A cysteine sits in a loop at this binding site, with a lysine and a histidine close by in the sequence. It belongs to the target, a bacterial septum formation initiator family protein, and the binder is a nanobody.

Target: MTTPPFAPPTDAELAVVSAQLGREARGVVGIAARCVCGNPTVVATLPRLSDGSPFPTFYYLTHPAAAAAMSTLEADHVMPELALLLDDEDVAAAYLRAHQAYLADRAQFGDVPEIAGVSAGGMPTRVKCLHALAGHALAAGEGVNPIGDEALRRSRWSAERCECVEPGAALGR

Starting nanobody: QVQLVESGGGLVQPGRSLRLSCAASGYILENFDTAWYRQAPGKQRELVASINFIGSINYADSVKGRFTISRDNGKNTVYLQMNSLKPEDTAVYYCNVWDLDYWGQGTQVTVSS

The two are predicted to dock like this:
């Protein structure tokens, strides 16, 4: 499922994203996924930043609890287990389609030759970064990125159980 | 105009330390997954440590507890602090921007008495 184009982020949304990152948010073109409270969990980002730098991560996981959950899975050596799922030819085909969908979504925001053919997280054949795969799965919805979906399922984190420091802050209330 | 430059290698005795640096120009390392690999003569290149765009870190089992990867975003540089070096750590160490397949030239680390 493709979600671009995005509405421009509001000042309140950017402030929340910057707090989540612990730095000024850069190149945000929209909010790609949200917590039930409305706060961002994933942002979409420009593939070429204003300084000319290429940036391959189009769906950027910003929610601190979600990022921590993915880091826990990586530390618990879950990535090799997830990579074994790619031995199933149906899962591998779905993961290739996820890779192609990711490239198509990002391409709407510019042609950046330096990252041509490079999606995220090790797609289409490897599992190298659960944060990137979870970001894609949250943005695209269940059924698009089979490895991101499984990482989220194995984690204890969910956008439906708010764990934000300031729930609803992105709504500007 | 993307360049990666590794530095900090050298010849050291077992038990000593070295710090490797990977400095980038032409892009911001904070935006990418960066890894250190090493290759000993006659062996395949192996992952040593990685730091992803969020700052999540992974290590090979053989270096866990001895090596530390870090990123200084102000200097656009990724470091590998290598403590308690062993002869088996002898290799050329490479910095890599993971999904872009950009590699530095490598820096030699030799651990020998």
């Amino acid at each position: 499922m493709t979600t671009p184009p995005f509405a421009p982020p509001t000042d309140a949304e950017l402030a929340v994203v910057s707090a989540q990152l612990g730095r000024e948010a850069r190149g945000v073109v929209g909010i790609a996924a949200r917590c039930v409270c409305g706060n961002p969990t994933v942002v979409a980002t420009l593939p070429r930043l204003s300084d000319g730098s290429p940036f391959p991560t189009f769906y950027y996981l910003t929610h601190p609890a979600a990022a921590a959950a993915m880091s826990t899975l990586e530390a618990d050596h879950v990535m090799p287990e997830l990579a074994l799922l790619l031995d199933d030819e149906d899962v591998a085909a779905a993961y290739l389609r996820a890779h192609q969908a990711y490239l198509a979504d990002r391409a709407q925001f510019g042609d950046v030759p330096e990252i041509a053919g490079v999606s995220a997280g090790g797609m289409p054949t490897r599992v190298k970064c659960l944060h990137a795969l979870a970001g894609h799965a949250l943005a695209a919805g269940e059924g698009v990125n089979p490895i991101g979906d499984e990482a989220l399922r194995r984690s204890r984190w969910s956008a439906e159980r708010c764990e934000c420091v300031e729930p609803g802050a992105a709504l500007g209330r | 105009q993307v360049q990666l430059v590794e530095s900090g290698g050298g010849l050291v005795q077992p038990g000593r330390s070295l710090r490797l640096s990977c400095a980038a120009s032409g892009y911001i390392l904070e935006n990418f997954d960066t890894a250190w690999y090493r290759q000993a003569p006659g062996k395949q290149r192996e992952l040593v440590a990685s730091i992803n765009f969020i700052g999540s870190i992974n290590y090979a089992d053989s270096v866990k507890g001895r090596f530390t990867i870090s990123r200084d975003n102000g200097k656009n540089t990724v470091y590998l602090q290598m403590n308690s070096l062993k002869p088996e750590d002898t290799a050329v160490y490479y910095c890599n921007v993971w999904d872009l397949d950009y590699w530095g030239q490598g820096t030699q680390v030799t651990v020998s008495s």

Structures and binding changes are all computed rather than measured, and reflect how a prediction model rates each variant's interface. Numbering runs sequentially along each chain, not by an antibody scheme. Each mutant is built on the running best, initially the starting nanobody, and all substitutions are in the binder.

## Mutant 1: F53Y and D99W

F53 in CDR2 rests against the target's T57, Y60, C129 and A132, while D99 in CDR3 grazes target V118. Together, F53Y and D99W strongly disfavor predicted binding. The complex cannot be modelled reliably, so neither the added hydroxyl nor the bulky indole can be singled out.

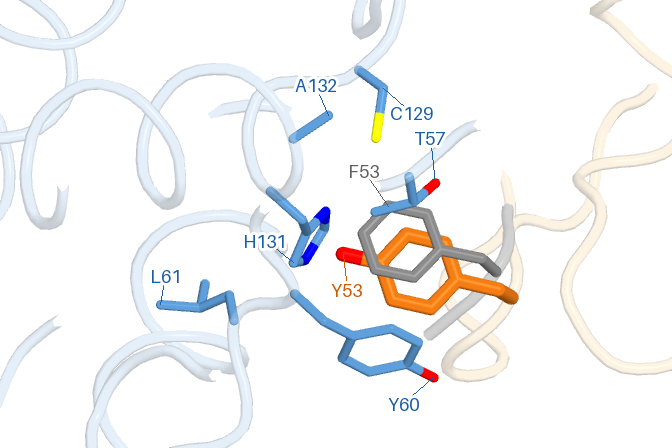
Overlay of F53Y near target T57, Y60 and C129, with the old side chain gray, the new one orange and target residues blue. Dashes in these pictures mark polar contacts in a single prediction; the text goes by what most predictions agree on, which may be fewer bonds.

## Mutant 2: Y27D and D99N

Y27 in CDR1 lies against target P54, and D99 skims target V118. With Y27D and D99N, predicted engagement falls far below the running best. No dependable pose emerges. Losing either the ring against proline or the CDR3 charge could be responsible.

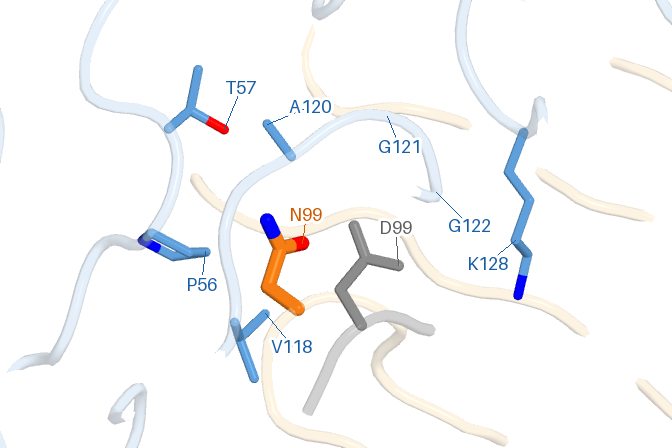
Overlay of D99N near target T57, V118 and K128.

## Mutant 3: N31R and F32I

In CDR1, N31 hydrogen-bonds to target R26 and touches target F55, while F32 covers the target's P54 and P56. The sequence containing N31R and F32I is predicted to bind much more loosely. Its placement is uncertain, but an arginine facing R26 would plausibly be repelled, and isoleucine offers the prolines no flat ring.

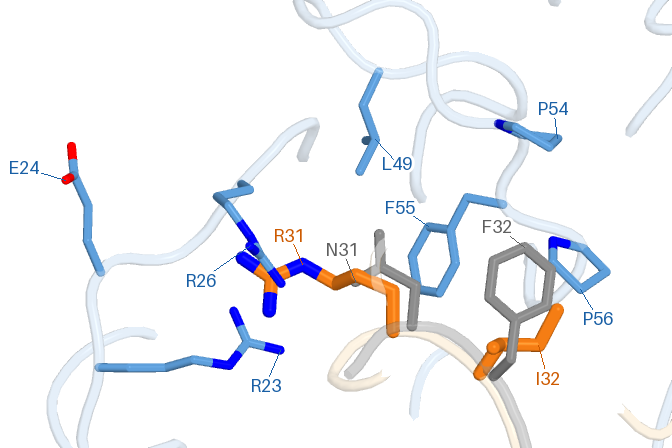
Overlay of N31R and F32I near target R26, P54, F55 and P56.

## Mutant 4: N52S and F53Y

N52 in CDR2 touches target C129 and hydrogen-bonds to target H131, and F53 sits against the target's T57, Y60, C129 and A132. The model suggests that N52S with F53Y leaves affinity higher than before, and this becomes the running best.

The pose shifts. S52 only brushes the target's S71 and H131, while Y53 meets the target's L21, Y60, L61 and H131 and hydrogen-bonds to the L61 backbone. Binder N31 gains hydrogen bonds to target R23 and the Y60 backbone, though binder N58 loses its bond to target E74. The smaller serine may let the tyrosine reach the strand, but their contributions are not separated.

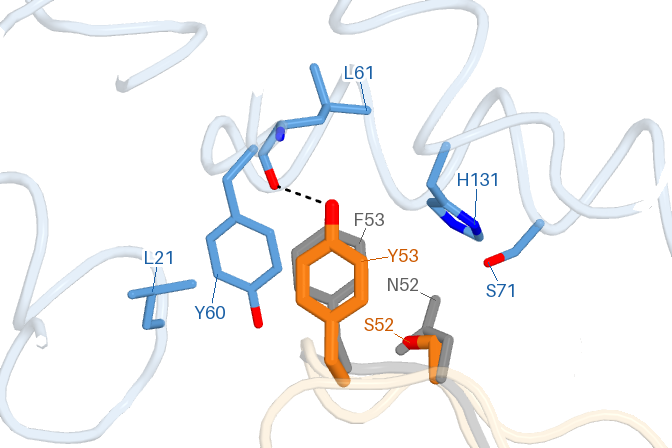
Overlay of N52S and F53Y near target L21, Y60, L61 and H131.

## Mutant 5: G26N and D33F

In CDR1, G26 grazes the target's S53 and P54. D33 hydrogen-bonds to target H131 but sits near the like charge of target E74. G26N with D33F heavily disfavors predicted binding, and the model finds no convincing arrangement. Any relief of repulsion may be outweighed by the lost hydrogen bond or the added bulk.

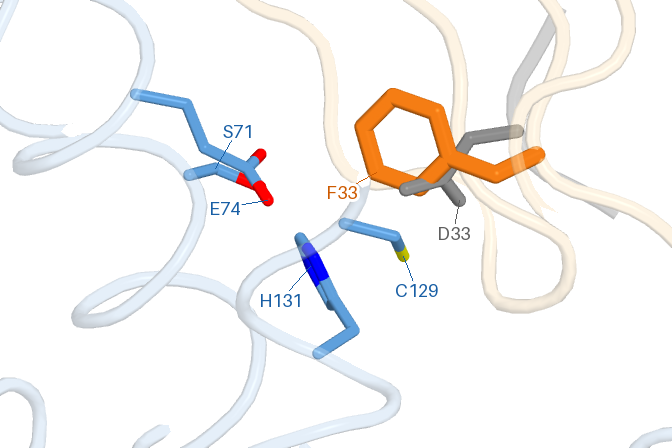
D33F near target S71, E74 and H131.

## Mutant 6: G26L and I28Y

G26 lightly touches the target's S53 and P54, and I28 in CDR1 skims its D51 and S53. With G26L and I28Y, predicted engagement is comparable to the running best, which is retained. L26 brushes target S53 and Y28 leans on target D51. This edge of the interface seems to accept larger side chains without rewarding them.

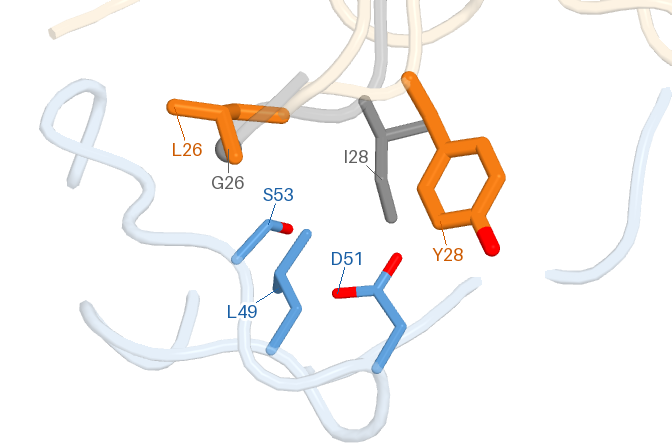
G26L and I28Y near target L49, D51 and S53.

## Mutant 7: Y27R and N31R

Y27 rests on target P54. N31 hydrogen-bonds to the target's R23, R26 and Y60 backbone and touches its F55. The sequence containing Y27R and N31R is expected to bind far more loosely. There is no trustworthy pose, but added positive charge beside the target's arginines is a likely liability.

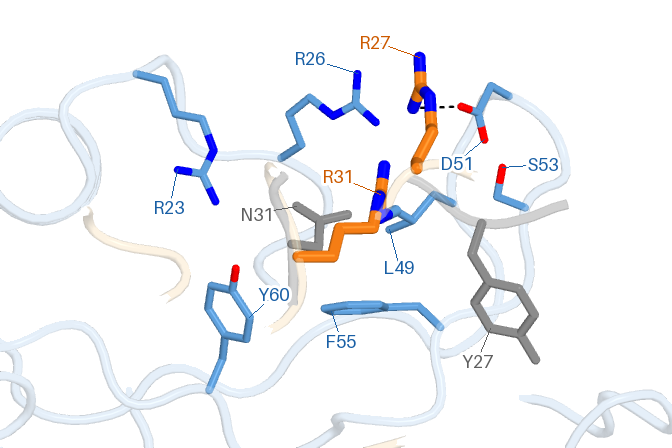
Y27R and N31R near target R23, R26, S53 and F55.

## Mutant 8: N31K and D99E

N31 bonds to target R23 and R26. In the shifted pose, D99 hydrogen-bonds to the target's T57 and G121 backbone and contacts its A120 and C129. The model suggests that N31K with D99E leaves affinity much lower, and cannot place the binder with confidence. Lysine probably shares arginine's charge problem, and the longer glutamate may not fit where aspartate does.

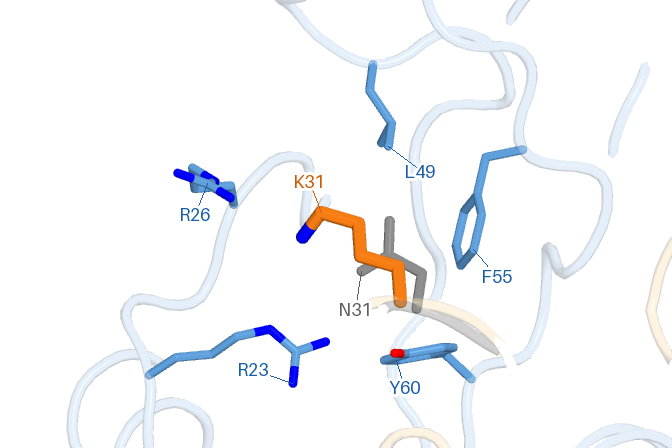
N31K near target R23, R26 and F55.

## Mutant 9: I28T and Y53F

I28 has only glancing contact with target D51 and S53, whereas Y53 nestles among the target's L21, Y60, L61 and H131 and bonds to the L61 backbone. I28T with Y53F sharply disfavors predicted binding. No reliable pose results. Phenylalanine lacks the hydroxyl for that backbone bond, which makes it the likelier cause.

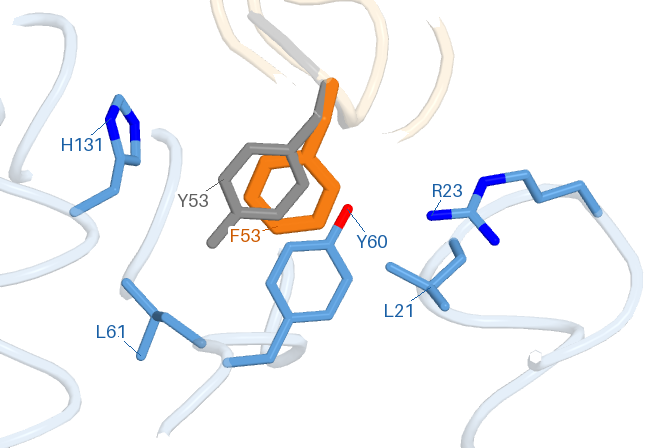
Overlay of Y53F near target L21, Y60, L61 and H131.

## Mutant 10: Y27L and E30D

Y27 contacts target P54, and E30 in CDR1 forms salt bridges with target R23 and R26. With Y27L and E30D, modelled engagement is about level with the running best, and neither is kept. D30 preserves the salt bridges, L27 just reaches target S53, and binder I28 settles against target R26. Charge may matter more than length at position 30, and the ring at 27 appears dispensable here.

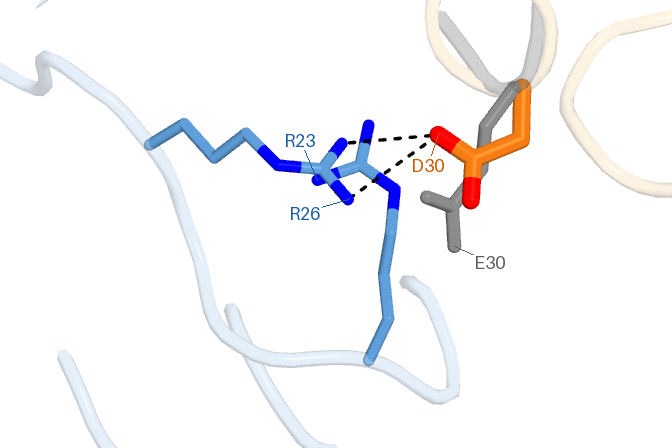
E30D near target R23 and R26.

## Mutant 11: I28T and D99W

I28 grazes target D51 and S53, while D99 lies against target A120 and C129 and bonds to target T57 and the G121 backbone. The sequence containing I28T and D99W is predicted to bind much more weakly. The pose is unresolved. Tryptophan may be too large for this polar niche, although D99 is never changed alone.

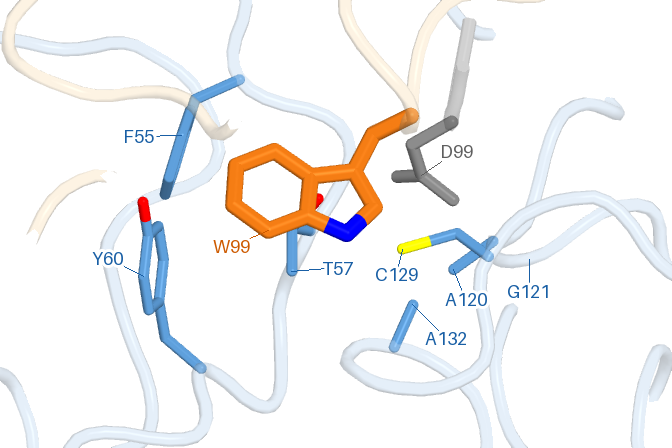
D99W near target T57, A120, G121 and C129.

## Mutant 12: I28T and N31D

I28 sits at the rim by target D51 and S53, and N31 offers a neutral amide to target R23 and R26. The model suggests that I28T with N31D raises affinity, and the pair joins the running best.

D31 forms salt bridges with both arginines while keeping the contact with target F55 and the bond to the Y60 backbone. T28 merely brushes target R26. Binder N58 gains a bond to the target's S71 backbone, while binder E30 loses its salt bridge to R23 and binder D99 its bond to G121. Charge pairing is the likely benefit, though it is not isolated. Threonine is evidently tolerated here, which points to its partners in mutants 9 and 11.

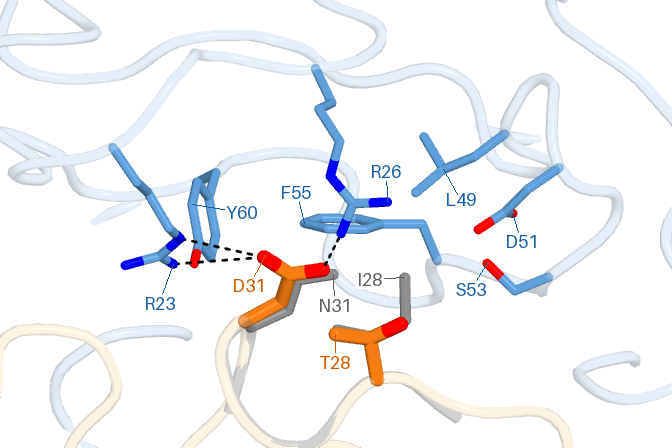
I28T and N31D near target R23, R26 and F55.

## Mutant 13: Y53M and D101P

Y53 lies against the target's L21, Y60, L61 and H131, bonding to the L61 backbone, and D101 in CDR3 forms salt bridges with target R126 and K128. Y53M with D101P strongly disfavors predicted binding, with no credible pose. Methionine gives up the ring and hydroxyl, while proline removes a charge and constrains the loop. Either could suffice.

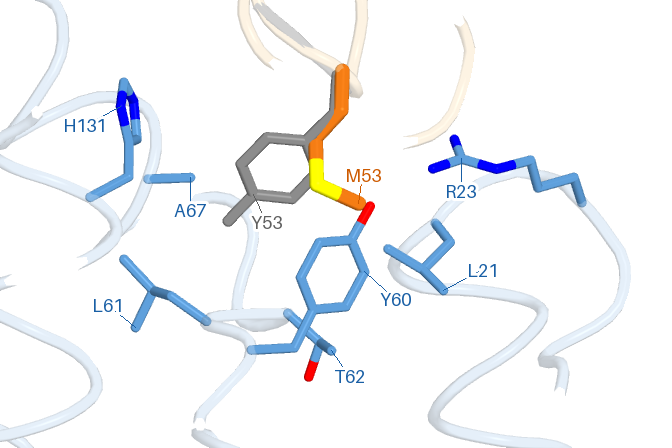
Overlay of Y53M near target L21, Y60, L61 and H131.

## Mutant 14: N96D

N96 in CDR3 hydrogen-bonds to target K128. With N96D, predicted engagement improves on the running best, and the substitution is carried forward. D96 forms a salt bridge with K128, and binder S56 gains a hydrogen bond to target S71. This lone substitution earns the credit, probably because it adds a complementary charge with almost no change in shape.

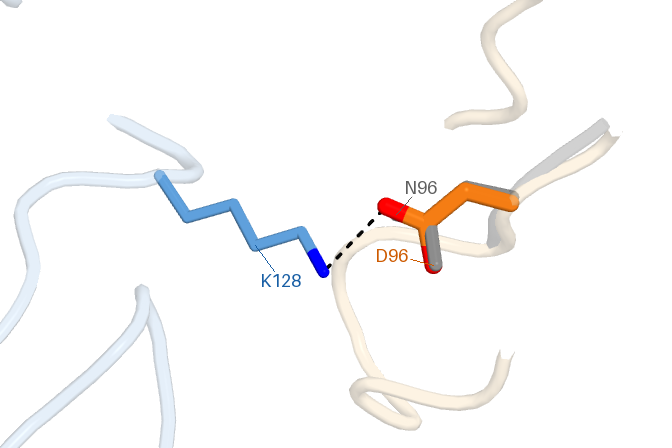
N96D beside target K128.

## Mutant 15: D31E and D96N

D31 pairs with target R23 and R26, and D96 with target K128. The sequence containing D31E and D96N is predicted to bind far more loosely. N96 has no steady contact with the target, while E31 retains the aspartate's interactions. Undoing the K128 salt bridge probably explains part of the drop. The longer glutamate may add to it, though the contacts do not show how.

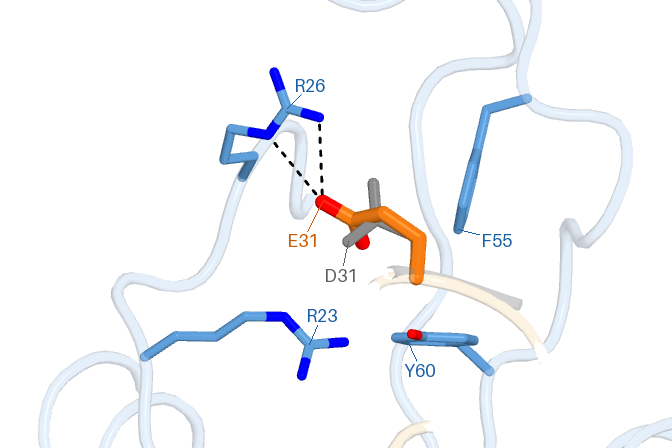
D31E near target R23, R26, F55 and Y60.

## Mutant 16: S52A and W98Q

S52 lightly touches target S71 and H131, and W98 in CDR3 spreads across the target's M79, K128 and C129. The model suggests that S52A with W98Q leaves affinity lower than before. A52 keeps the same faint contacts, but Q98 only skims C129. Losing the broad indole surface is the likelier cost, and a new contact between binder Y27 and target P56 does not offset it.

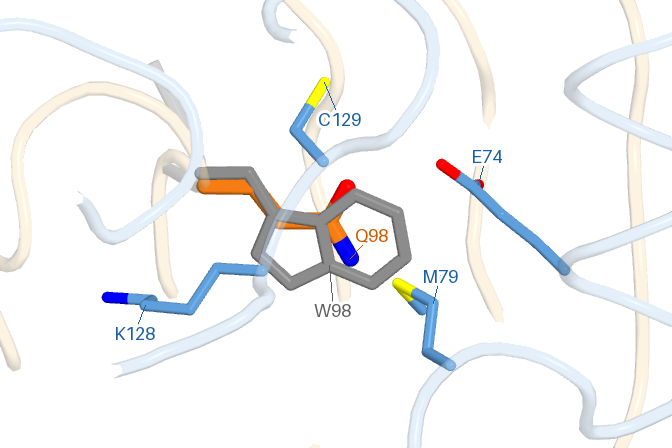
W98Q near target M79, K128 and C129.

## Mutant 17: D31N and Y53F

D31 forms salt bridges with target R23 and R26, and Y53 bonds to the target's L61 backbone. Reverting both, with D31N and Y53F, greatly disfavors predicted binding. N31 hydrogen-bonds to R23 but lets go of R26. F53 still meets the target's L21, Y60 and L61, but loses the backbone bond and the contact with H131. Both losses probably count, even though binder E30 recovers its salt bridge to R23.

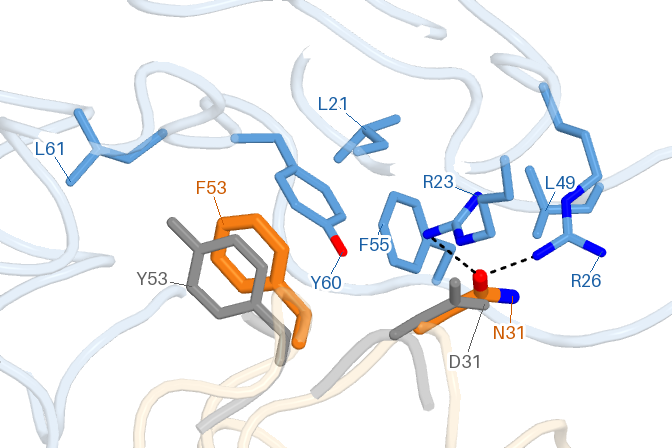
D31N and Y53F near target R23, R26, Y60 and L61.

## Mutant 18: G26L and Y53W

G26 grazes target S53 and P54, and Y53 fits among the target's L21, Y60, L61 and H131. With G26L and Y53W, predicted engagement is reduced relative to the running best. L26 makes the same light contacts. W53 keeps the target's L21 and Y60 but trades L61 and H131 for T62 and A67, losing the backbone bond. Since G26L was tolerated in mutant 6, tryptophan is the more probable cause.

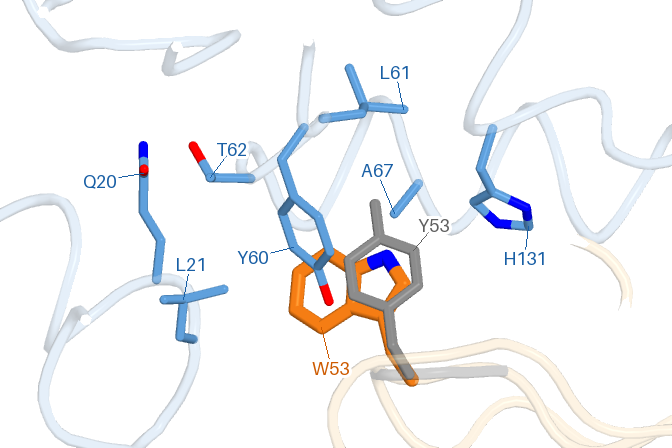
Y53W near target L21, Y60, L61, T62 and A67.

## What the target wants

The overall best is mutant 14, carrying I28T, N31D, N52S, F53Y and N96D. Its predicted binding is far better than the starting nanobody's, and its modelled interface is moderately confident.

Final nanobody: QVQLVESGGGLVQPGRSLRLSCAASGYTLEDFDTAWYRQAPGKQRELVASISYIGSINYADSVKGRFTISRDNGKNTVYLQMNSLKPEDTAVYYCDVWDLDYWGQGTQVTVSS

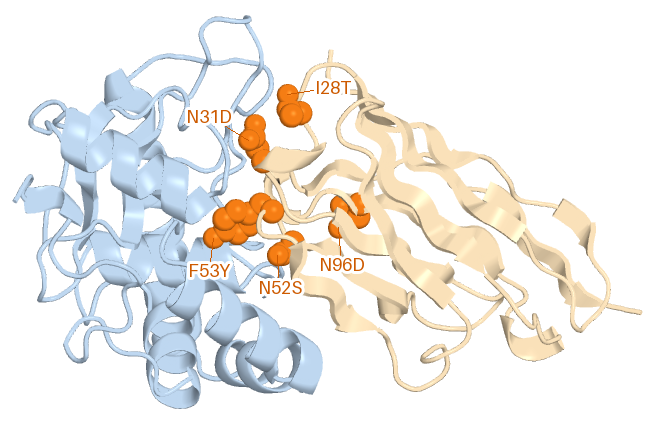
The whole final complex, with the target pale blue, the binder pale orange and side chains that differ from the start as orange spheres.

The predictions favor acidic side chains facing the target's two basic patches. Binder D31 pairs with target R23 and R26, with either acid tolerated next door at position 30. Binder D96 and D101 meet target K128, and D101 also reaches R126. Only the benefit of D96 is shown by a substitution made alone.

They also favor tyrosine at binder position 53, alongside a small residue at 52, where the ring can lie against target L21 and Y60 and the hydroxyl can reach the L61 backbone. Binder W98 supplies a broad surface for the target's M79, K128 and C129, and binder F32 covers its F55 and P56. Positions 26 to 28 offer little evident gain.

The predictions argue against positive charge at binder position 31, neutralizing D96, shrinking W98, and exchanging Y53 for phenylalanine, methionine or tryptophan. Binder D33 and D99, which hydrogen-bond to target H131 and T57 respectively, also look best left alone, though every replacement of them came with a second substitution.